# Fitting a minibinder to a plant epoxide hydrolase

A tryptophan on a helix sits beside a β-strand at this site on soluble epoxide hydrolase from a flowering plant. Our starting binder is an 80-residue miniprotein.

Target sequence: MDKIQHKIIQTKGINIHVAEIGDGPAVLFLHGFPELWYSWRHQMLFLSSRGYRAIAPDLRGYGDSDAPPCATSYTAFHIIGDLVGLLDAMGLDRVFLVGHDWGAVMAWYFCLLRPDRIKALVNLSVVFQPRNPKRKPVESMRAKLGDDYYICRFQEPGEAEEEFARVDTARLIKKLLTTRNPAPPRLPKEVGFGCLPHKPITMPSWLSEDDVQYYAAKFSQKGFTGGLNYYRAVDL

Starting binder: MRRLRLTTDEATIEAIIIDPDDDDDDDDDDDDRVLIVDVEFPEDRDEDTVESVREMLRQAREEFPDENFELVELIIESFL

In silico complex, binder last:
Amino acid sequence: MDKIQHKIIQTKGINIHVAEIGDGPAVLFLHGFPELWYSWRHQMLFLSSRGYRAIAPDLRGYGDSDAPPCATSYTAFHIIGDLVGLLDAMGLDRVFLVGHDWGAVMAWYFCLLRPDRIKALVNLSVVFQPRNPKRKPVESMRAKLGDDYYICRFQEPGEAEEEFARVDTARLIKKLLTTRNPAPPRLPKEVGFGCLPHKPITMPSWLSEDDVQYYAAKFSQKGFTGGLNYYRAVDL
Amino acid sequence: MRRLRLTTDEATIEAIIIDPDDDDDDDDDDDDRVLIVDVEFPEDRDEDTVESVREMLRQAREEFPDENFELVELIIESFL
Repeated sequence: MDKIQHKIIQTKGINIHVAEIGDGPAVLFLHGFPELWYSWRHQMLFLSSRGYRAIAPDLRGYGDSDAPPCATSYTAFHIIGDLVGLLDAMGLDRVFLVGHDWGAVMAWYFCLLRPDRIKALVNLSVVFQPRNPKRKPVESMRAKLGDDYYICRFQEPGEAEEEFARVDTARLIKKLLTTRNPAPPRLPKEVGFGCLPHKPITMPSWLSEDDVQYYAAKFSQKGFTGGLNYYRAVDL
Repeated sequence: MRRLRLTTDEATIEAIIIDPDDDDDDDDDDDDRVLIVDVEFPEDRDEDTVESVREMLRQAREEFPDENFELVELIIESFL
């Protein structure tokens, strides 16, 4: 962990925090919600020991990167623009790309918009969904899955933030990171998200209390609005 | 676009090559080819599932050869 280097790279009008380690062909890692470059720490160490250069930014809105306040700054074009700017600033032409969750969505868009910058992509558990020209994606989800579907619950500015603020941030992080699958979660307004006092969260072997504190510290400072804005920009 | 999908009860691997259609002749358009590998397996997997993923990767590489597949395998191995 101490060998991982950190820097801030200014792209076009936005500062992006980047963690990196190793030398050799570059592998760019894209995290999801609510994560950070830190989610890639084990893969970064593994690949660097095998002669690769591992690079993991905090995406815009997260961690030590800038977080524009409005959802209109969180379209795929904004995120891919950041990533292209990052590659240019680092003197990189083509990279291997690894994505998970929102990072996998953005990795797909990166490959579609700028295939000239990507050698290969590894995506973890996210299928590409072509945009329906007759219906916006969130509008479609609301019609099919209802207003209580979590992506729909994330749409109103400030609402999810207020609900999250009622829960200890470390506990919220544990819940969000350990309840990933299988069915789409529903969040009725009368219950809220992650706010129930109740039973202990069983920690998986891959997530320590120190890990949780790293995420919690960053999200306590930055808030969740940046990450939630990714959901809010889908229909734009 | 070339596509290969391998599935067991516990895991799925899908390999896709996207060749951006700027021109079909023998220019440098092959430099824009992108190998995409999408992998799904349980987070709390056992050794049998790990071996299934490795075997599917070997099969995908054999049936769907690409020079970048070796690093793709190494990246996926880092998650196993």

Structures and binding effects here are computed rather than measured, reflecting a prediction model's judgment of each interface.

The binder's third strand pairs with target Leu121, Asn123 and Ser125, laying its Ile36 against that tryptophan, Trp108. Its second helix covers a largely hydrophobic patch nearby. Each design mutates the incumbent, the best binder so far.

## 1. What about threonine in place of Val39 and isoleucine in place of Asn68?

Val39 pairs with target Asn123 and Ser125, while loop residue Asn68 hydrogen-bonds to the target's Lys119 backbone. The design ranks far worse. The binder shifts and those bonds vanish, probably a loss that Ile68's contact with target Ala120 cannot repay.

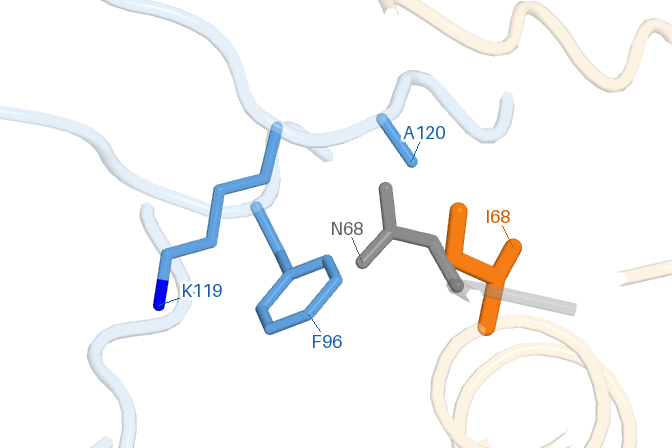
Isoleucine (orange) replaces Asn68 (gray) near target Phe96, Lys119 and Ala120 (blue). Dashes in these pictures mark polar contacts in a single prediction; a bond that most other predictions lack is treated as absent in the text.

## 2. How do tyrosine in place of Val34 and alanine in place of Val39 fare?

These strand valines meet the target at Cys111, Pro115 and Ile118, and at Asn123 and Ser125, respectively. Predicted affinity is much lower. Ala39 stays paired, but Tyr34 keeps only Pro115, suggesting its ring fits poorly.

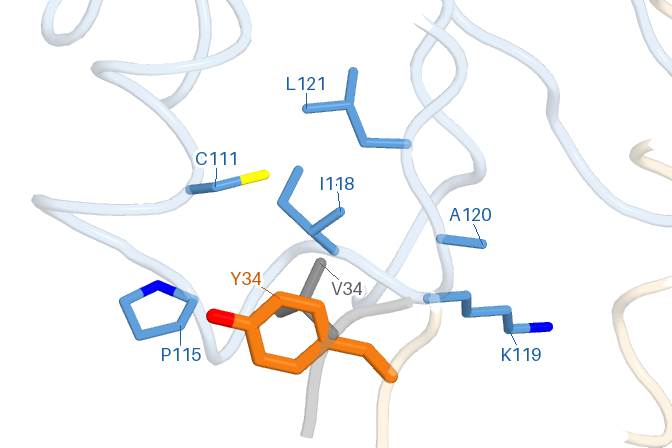
Tyrosine replaces Val34 near target Cys111, Pro115 and Ile118.

## 3. What follows from isoleucine in place of Pro20 and glutamate in place of Leu74?

Loop residue Pro20 touches target Pro115, and helical Leu74 covers target Phe46, Leu47, Arg50 and Tyr52. The ranking hardly moves, so the incumbent stays. Ile20 still meets Pro115, and Glu74's salt bridge to Arg50 may offset lost packing.

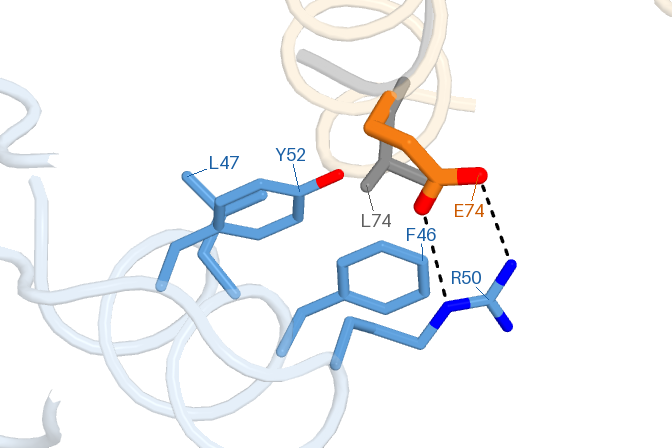
Glutamate replaces Leu74 near target Arg50 and Tyr52.

## 4. What about aspartate in place of Leu74 and leucine in place of Phe79?

Along the helix from Leu74 and its hydrophobic contacts, Phe79 rests against target Trp40, Gln43, Val98 and Leu124. This design ranks better and becomes the incumbent. Asp74 hydrogen-bonds to target Tyr52, while Leu79 retains Gln43 and Leu124. Either the new bond or the smaller side chains could be responsible.

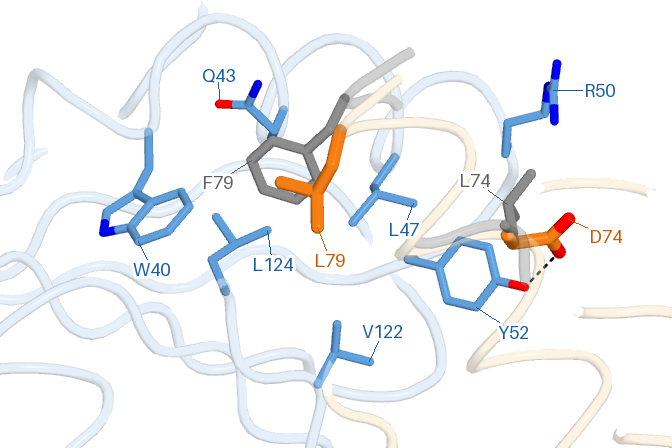
Aspartate replaces Leu74 and leucine replaces Phe79 near target Gln43, Tyr52 and Leu124.

## 5. How does tryptophan in place of both Asp32 and Leu35 fare?

Loop residue Asp32 touches target Asp116, and Leu35 pairs with target Leu121. The change is computed to be strongly unfavorable. Pairing survives, but Trp32 settles on target Pro115, possibly displacing binder Pro20, which loses that contact.

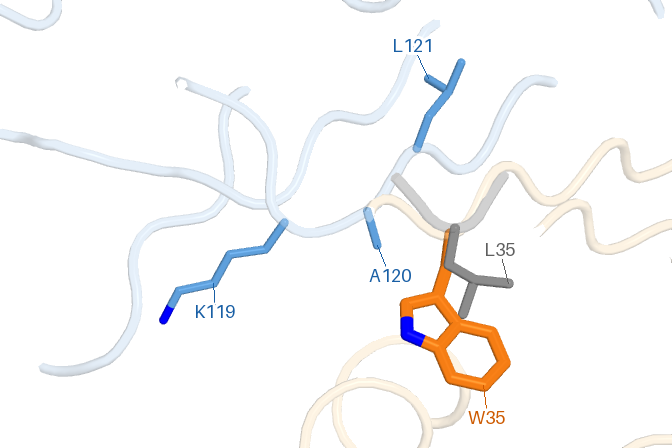
Tryptophan replaces Leu35 near target Lys119, Ala120 and Leu121.

## 6. What comes of aspartate in place of Val34 and glutamate in place of Leu71?

Val34 contacts target Cys111 and Pro115, and helical Leu71 meets target Pro25, Tyr52 and Phe96. Predicted affinity is lower. Asp34 merely grazes target Lys119, while Glu71 stays against both aromatic rings. These nonpolar surfaces probably compensate poorly for stripping water from a carboxylate.

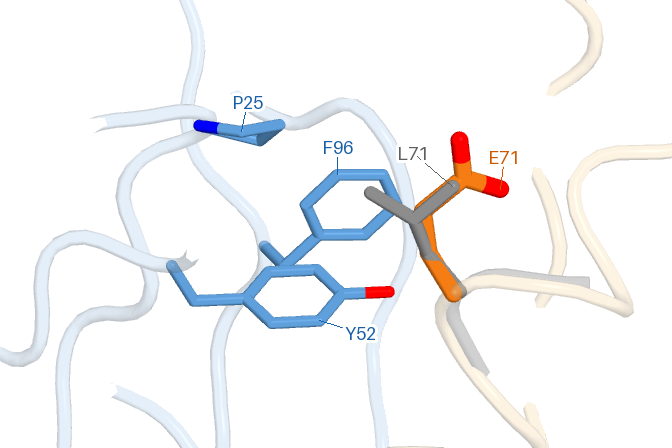
Glutamate replaces Leu71 near target Pro25, Tyr52 and Phe96.

## 7. What about lysine in place of Val37 and glutamate in place of Ile76?

Val37 pairs with target Leu121 and Asn123, and helical Ile76 leans on target Val122. The result ranks far worse, with no reliable binding arrangement predicted. Burying charge where strand and helix meet the target is a plausible cause.

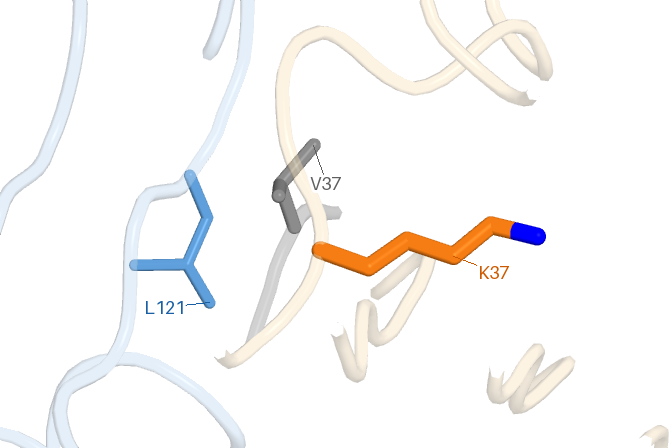
Lysine replaces Val37 near target Leu121, overlaid on the incumbent's pose.

## 8. How do phenylalanine in place of Arg33 and glutamine in place of Glu43 fare?

Both sit in loops: Arg33 makes a backbone hydrogen bond with target Arg94, while Glu43 forms a salt bridge with target Arg180 and hydrogen-bonds to target Trp206. The pair is computed to be unfavorable. Neutral Gln43 still touches Trp206, but those polar links disappear, which may explain the decline.

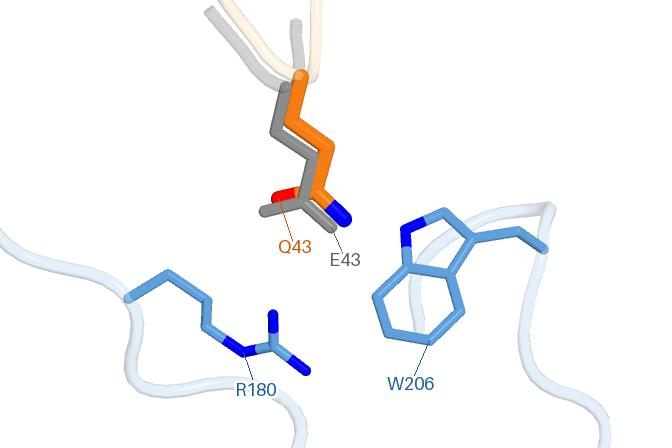
Glutamine replaces Glu43 near target Arg180 and Trp206.

## 9. What does leucine in place of both Pro20 and Asn68 do?

Pro20 touches target Pro115, and Asn68 meets target Phe96 and Lys119. This design ranks worse. The leucines keep Pro115 and Phe96, but Leu68's side chain cannot hydrogen-bond to Lys119. That loss, with reduced packing elsewhere, apparently outweighs new bonds to target Arg94.

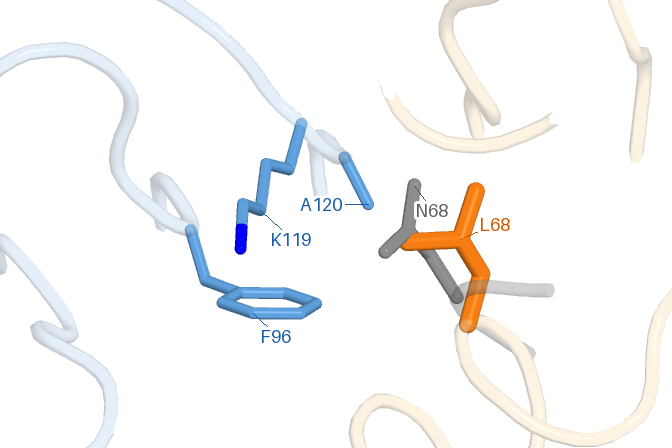
Leucine replaces Asn68 near target Phe96 and Lys119.

## 10. What about tyrosine in place of both Ile36 and Asp74?

Ile36 lies against target Trp108 and Leu121, and Asp74 bonds to target Tyr52. Predicted affinity is much lower. Both rings add contacts, yet that bond goes, and binder Ile16, Pro20 and Val34 lose packing. The added bulk may push neighbors away.

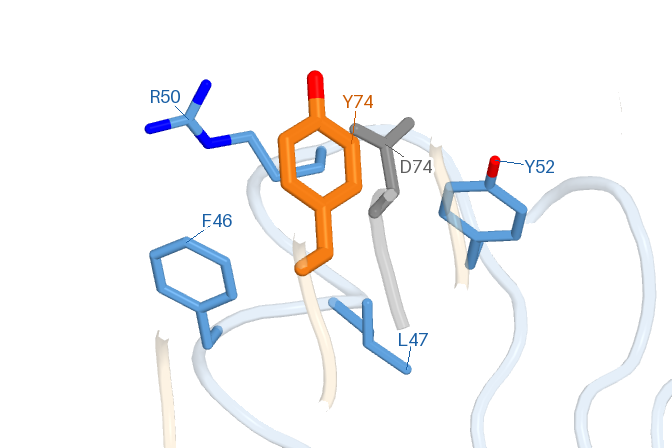
Tyrosine replaces Asp74 near target Phe46, Leu47, Arg50 and Tyr52.

## 11. How do tyrosine in place of Val37 and phenylalanine in place of Leu71 fare?

Val37 pairs with the target strand, and Leu71 touches target Pro25, Tyr52 and Phe96. The combination ranks far worse. Both rings reach target Val122, but binder Glu40, Glu43 and Asn68 lose packing, perhaps because the center is overfilled.

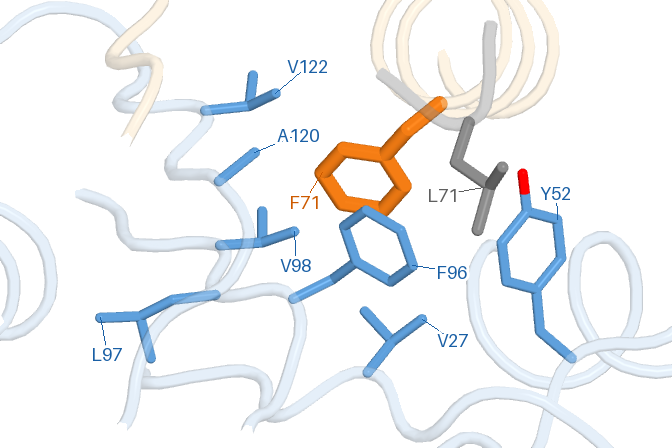
Phenylalanine replaces Leu71 near target Tyr52, Phe96 and Val122.

## 12. What does asparagine in place of both Asp31 and Asp38 do?

Loop residue Asp31 has a backbone hydrogen bond with target Arg94, and strand residue Asp38 bonds to the target's Ser125 backbone. Predicted affinity is essentially unchanged, and the incumbent stays. Asn31 keeps its bond while Asn38 does not, so neither charge appears essential.

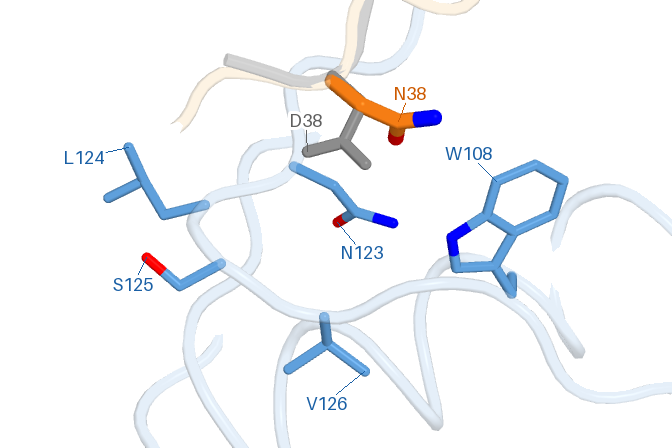
Asparagine replaces Asp38 near target Trp108, Asn123 and Ser125.

## 13. What comes of phenylalanine in place of Val34 and isoleucine in place of Glu43?

Val34 meets target Cys111 and Pro115, and Glu43 holds target Arg180 and Trp206. These mutations are computed to be very unfavorable. Phe34 leaves Pro115 for target Ile118 and Lys119, while nonpolar Ile43 only brushes Trp206. Either disruption could be costly.

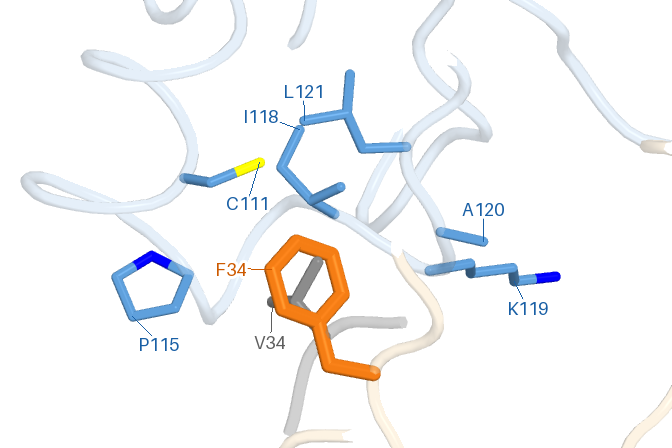
Phenylalanine replaces Val34 near target Cys111, Pro115 and Ile118.

## 14. What about leucine in place of Glu43 and glutamate in place of Ile75?

Glu43 bonds to target Arg180 and Trp206, while helical Ile75 nestles among target Val27, Phe96 and Val122. The design ranks far worse, and the binder cannot be placed with confidence. Removing a paired charge while burying an unpaired one is a likely reason.

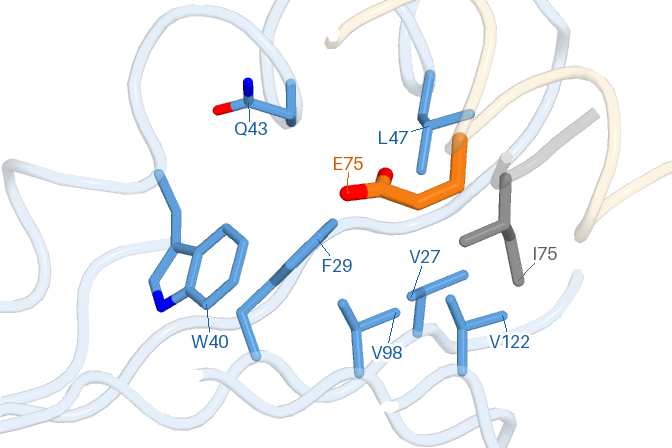
Glutamate replaces Ile75 near target Val27, Val98 and Val122.

## 15. How do asparagine in place of Asp30 and alanine in place of Val37 fare?

Loop residue Asp30 skims target Arg94, and Val37 pairs with target Leu121 and Asn123. Predicted affinity is far lower. Asn30 has no lasting contact and Ala37 stays paired, so the contacts explain little. Alanine's weaker preference for strands may matter.

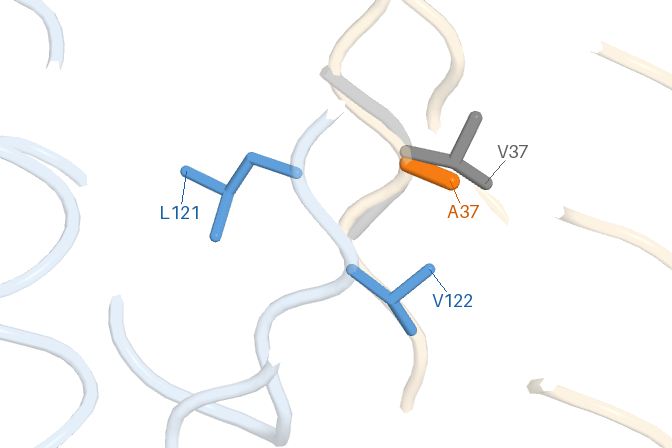
Alanine replaces Val37 near target Leu121 and Val122.

## 16. What follows from leucine in place of Val72 and isoleucine in place of Leu79?

In the helix, Val72 touches target Val122, and Leu79 touches target Gln43 and Leu124. The pair ranks worse. Leu72 adds target Phe96 and Ala120, while Ile79 loses Gln43. Both remain hydrophobic, so shape is the likelier problem.

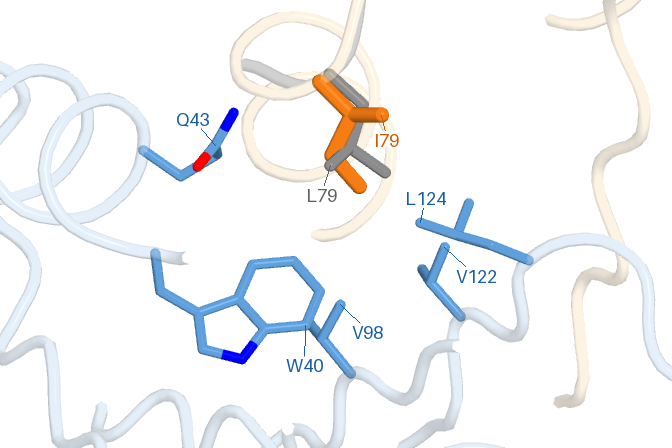
Isoleucine replaces Leu79 near target Gln43 and Leu124.

## 17. What about tryptophan in place of Leu35 and valine in place of Ser78?

Leu35 pairs with target Leu121, and helical Ser78 sits against target Gln43, Phe46 and Leu47. The change is computed to be highly unfavorable, and no trustworthy complex emerges. Trp35 has now appeared in two poor designs, which casts suspicion on its bulk without isolating it.

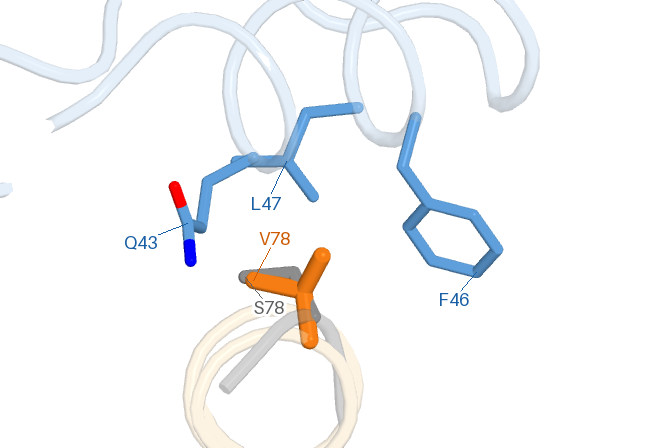
Valine replaces Ser78 near target Gln43, Phe46 and Leu47.

## 18. How do asparagine in place of Asp38 and alanine in place of Leu71 fare?

Asp38 bonds to target Ser125, and Leu71 contacts target Pro25, Tyr52 and Phe96. Predicted affinity is higher, making this the incumbent. Asn38 loses the bond, Ala71 keeps both aromatic contacts, and binder Ile75 gains target Val98. Since Asn38 was part of a neutral pair earlier, alanine may be the contributor, letting the helix settle.

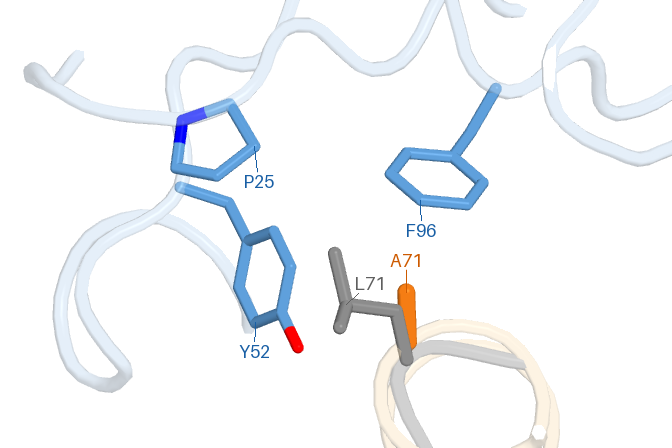
Alanine replaces Leu71 near target Pro25, Tyr52 and Phe96.

## What does this target want?

Design 18 is the overall best. Carrying Asn38, Ala71, Asp74 and Leu79, it ranks better than the start and has a confidently predicted interface.

Final binder: MRRLRLTTDEATIEAIIIDPDDDDDDDDDDDDRVLIVNVEFPEDRDEDTVESVREMLRQAREEFPDENFEAVEDIIESLL

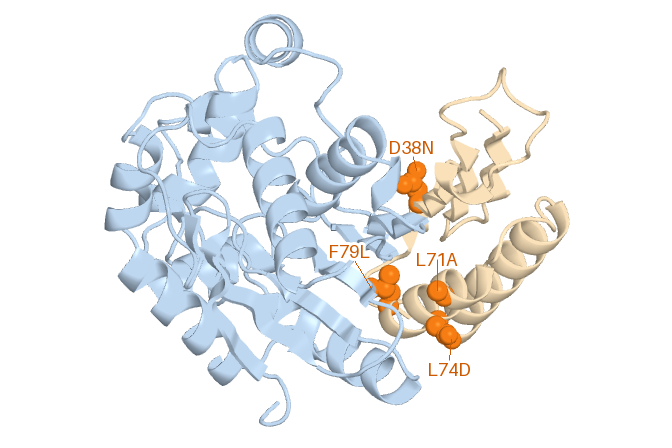
The final complex shows the target in pale blue, the binder in pale orange and mutated side chains as orange spheres.

Mutations always came in pairs, so individual preferences are inferences. The predictions favor a binder strand paired through Leu35, Val37 and Val39, with compact hydrophobic side chains at 34 and 36 facing target Pro115 and Trp108. In the binder's loops, they favor keeping Asn68, along with Glu43 beside target Trp206.

On the binder's helix, they favor aliphatic residues at 72, 75, 76 and 79, small ones at 71 and 78, and aspartate at 74 to meet target Arg50 and Tyr52. They disfavor charges on the hydrophobic patches and added aromatic rings along the strand or helix, even when those rings touch more of the target.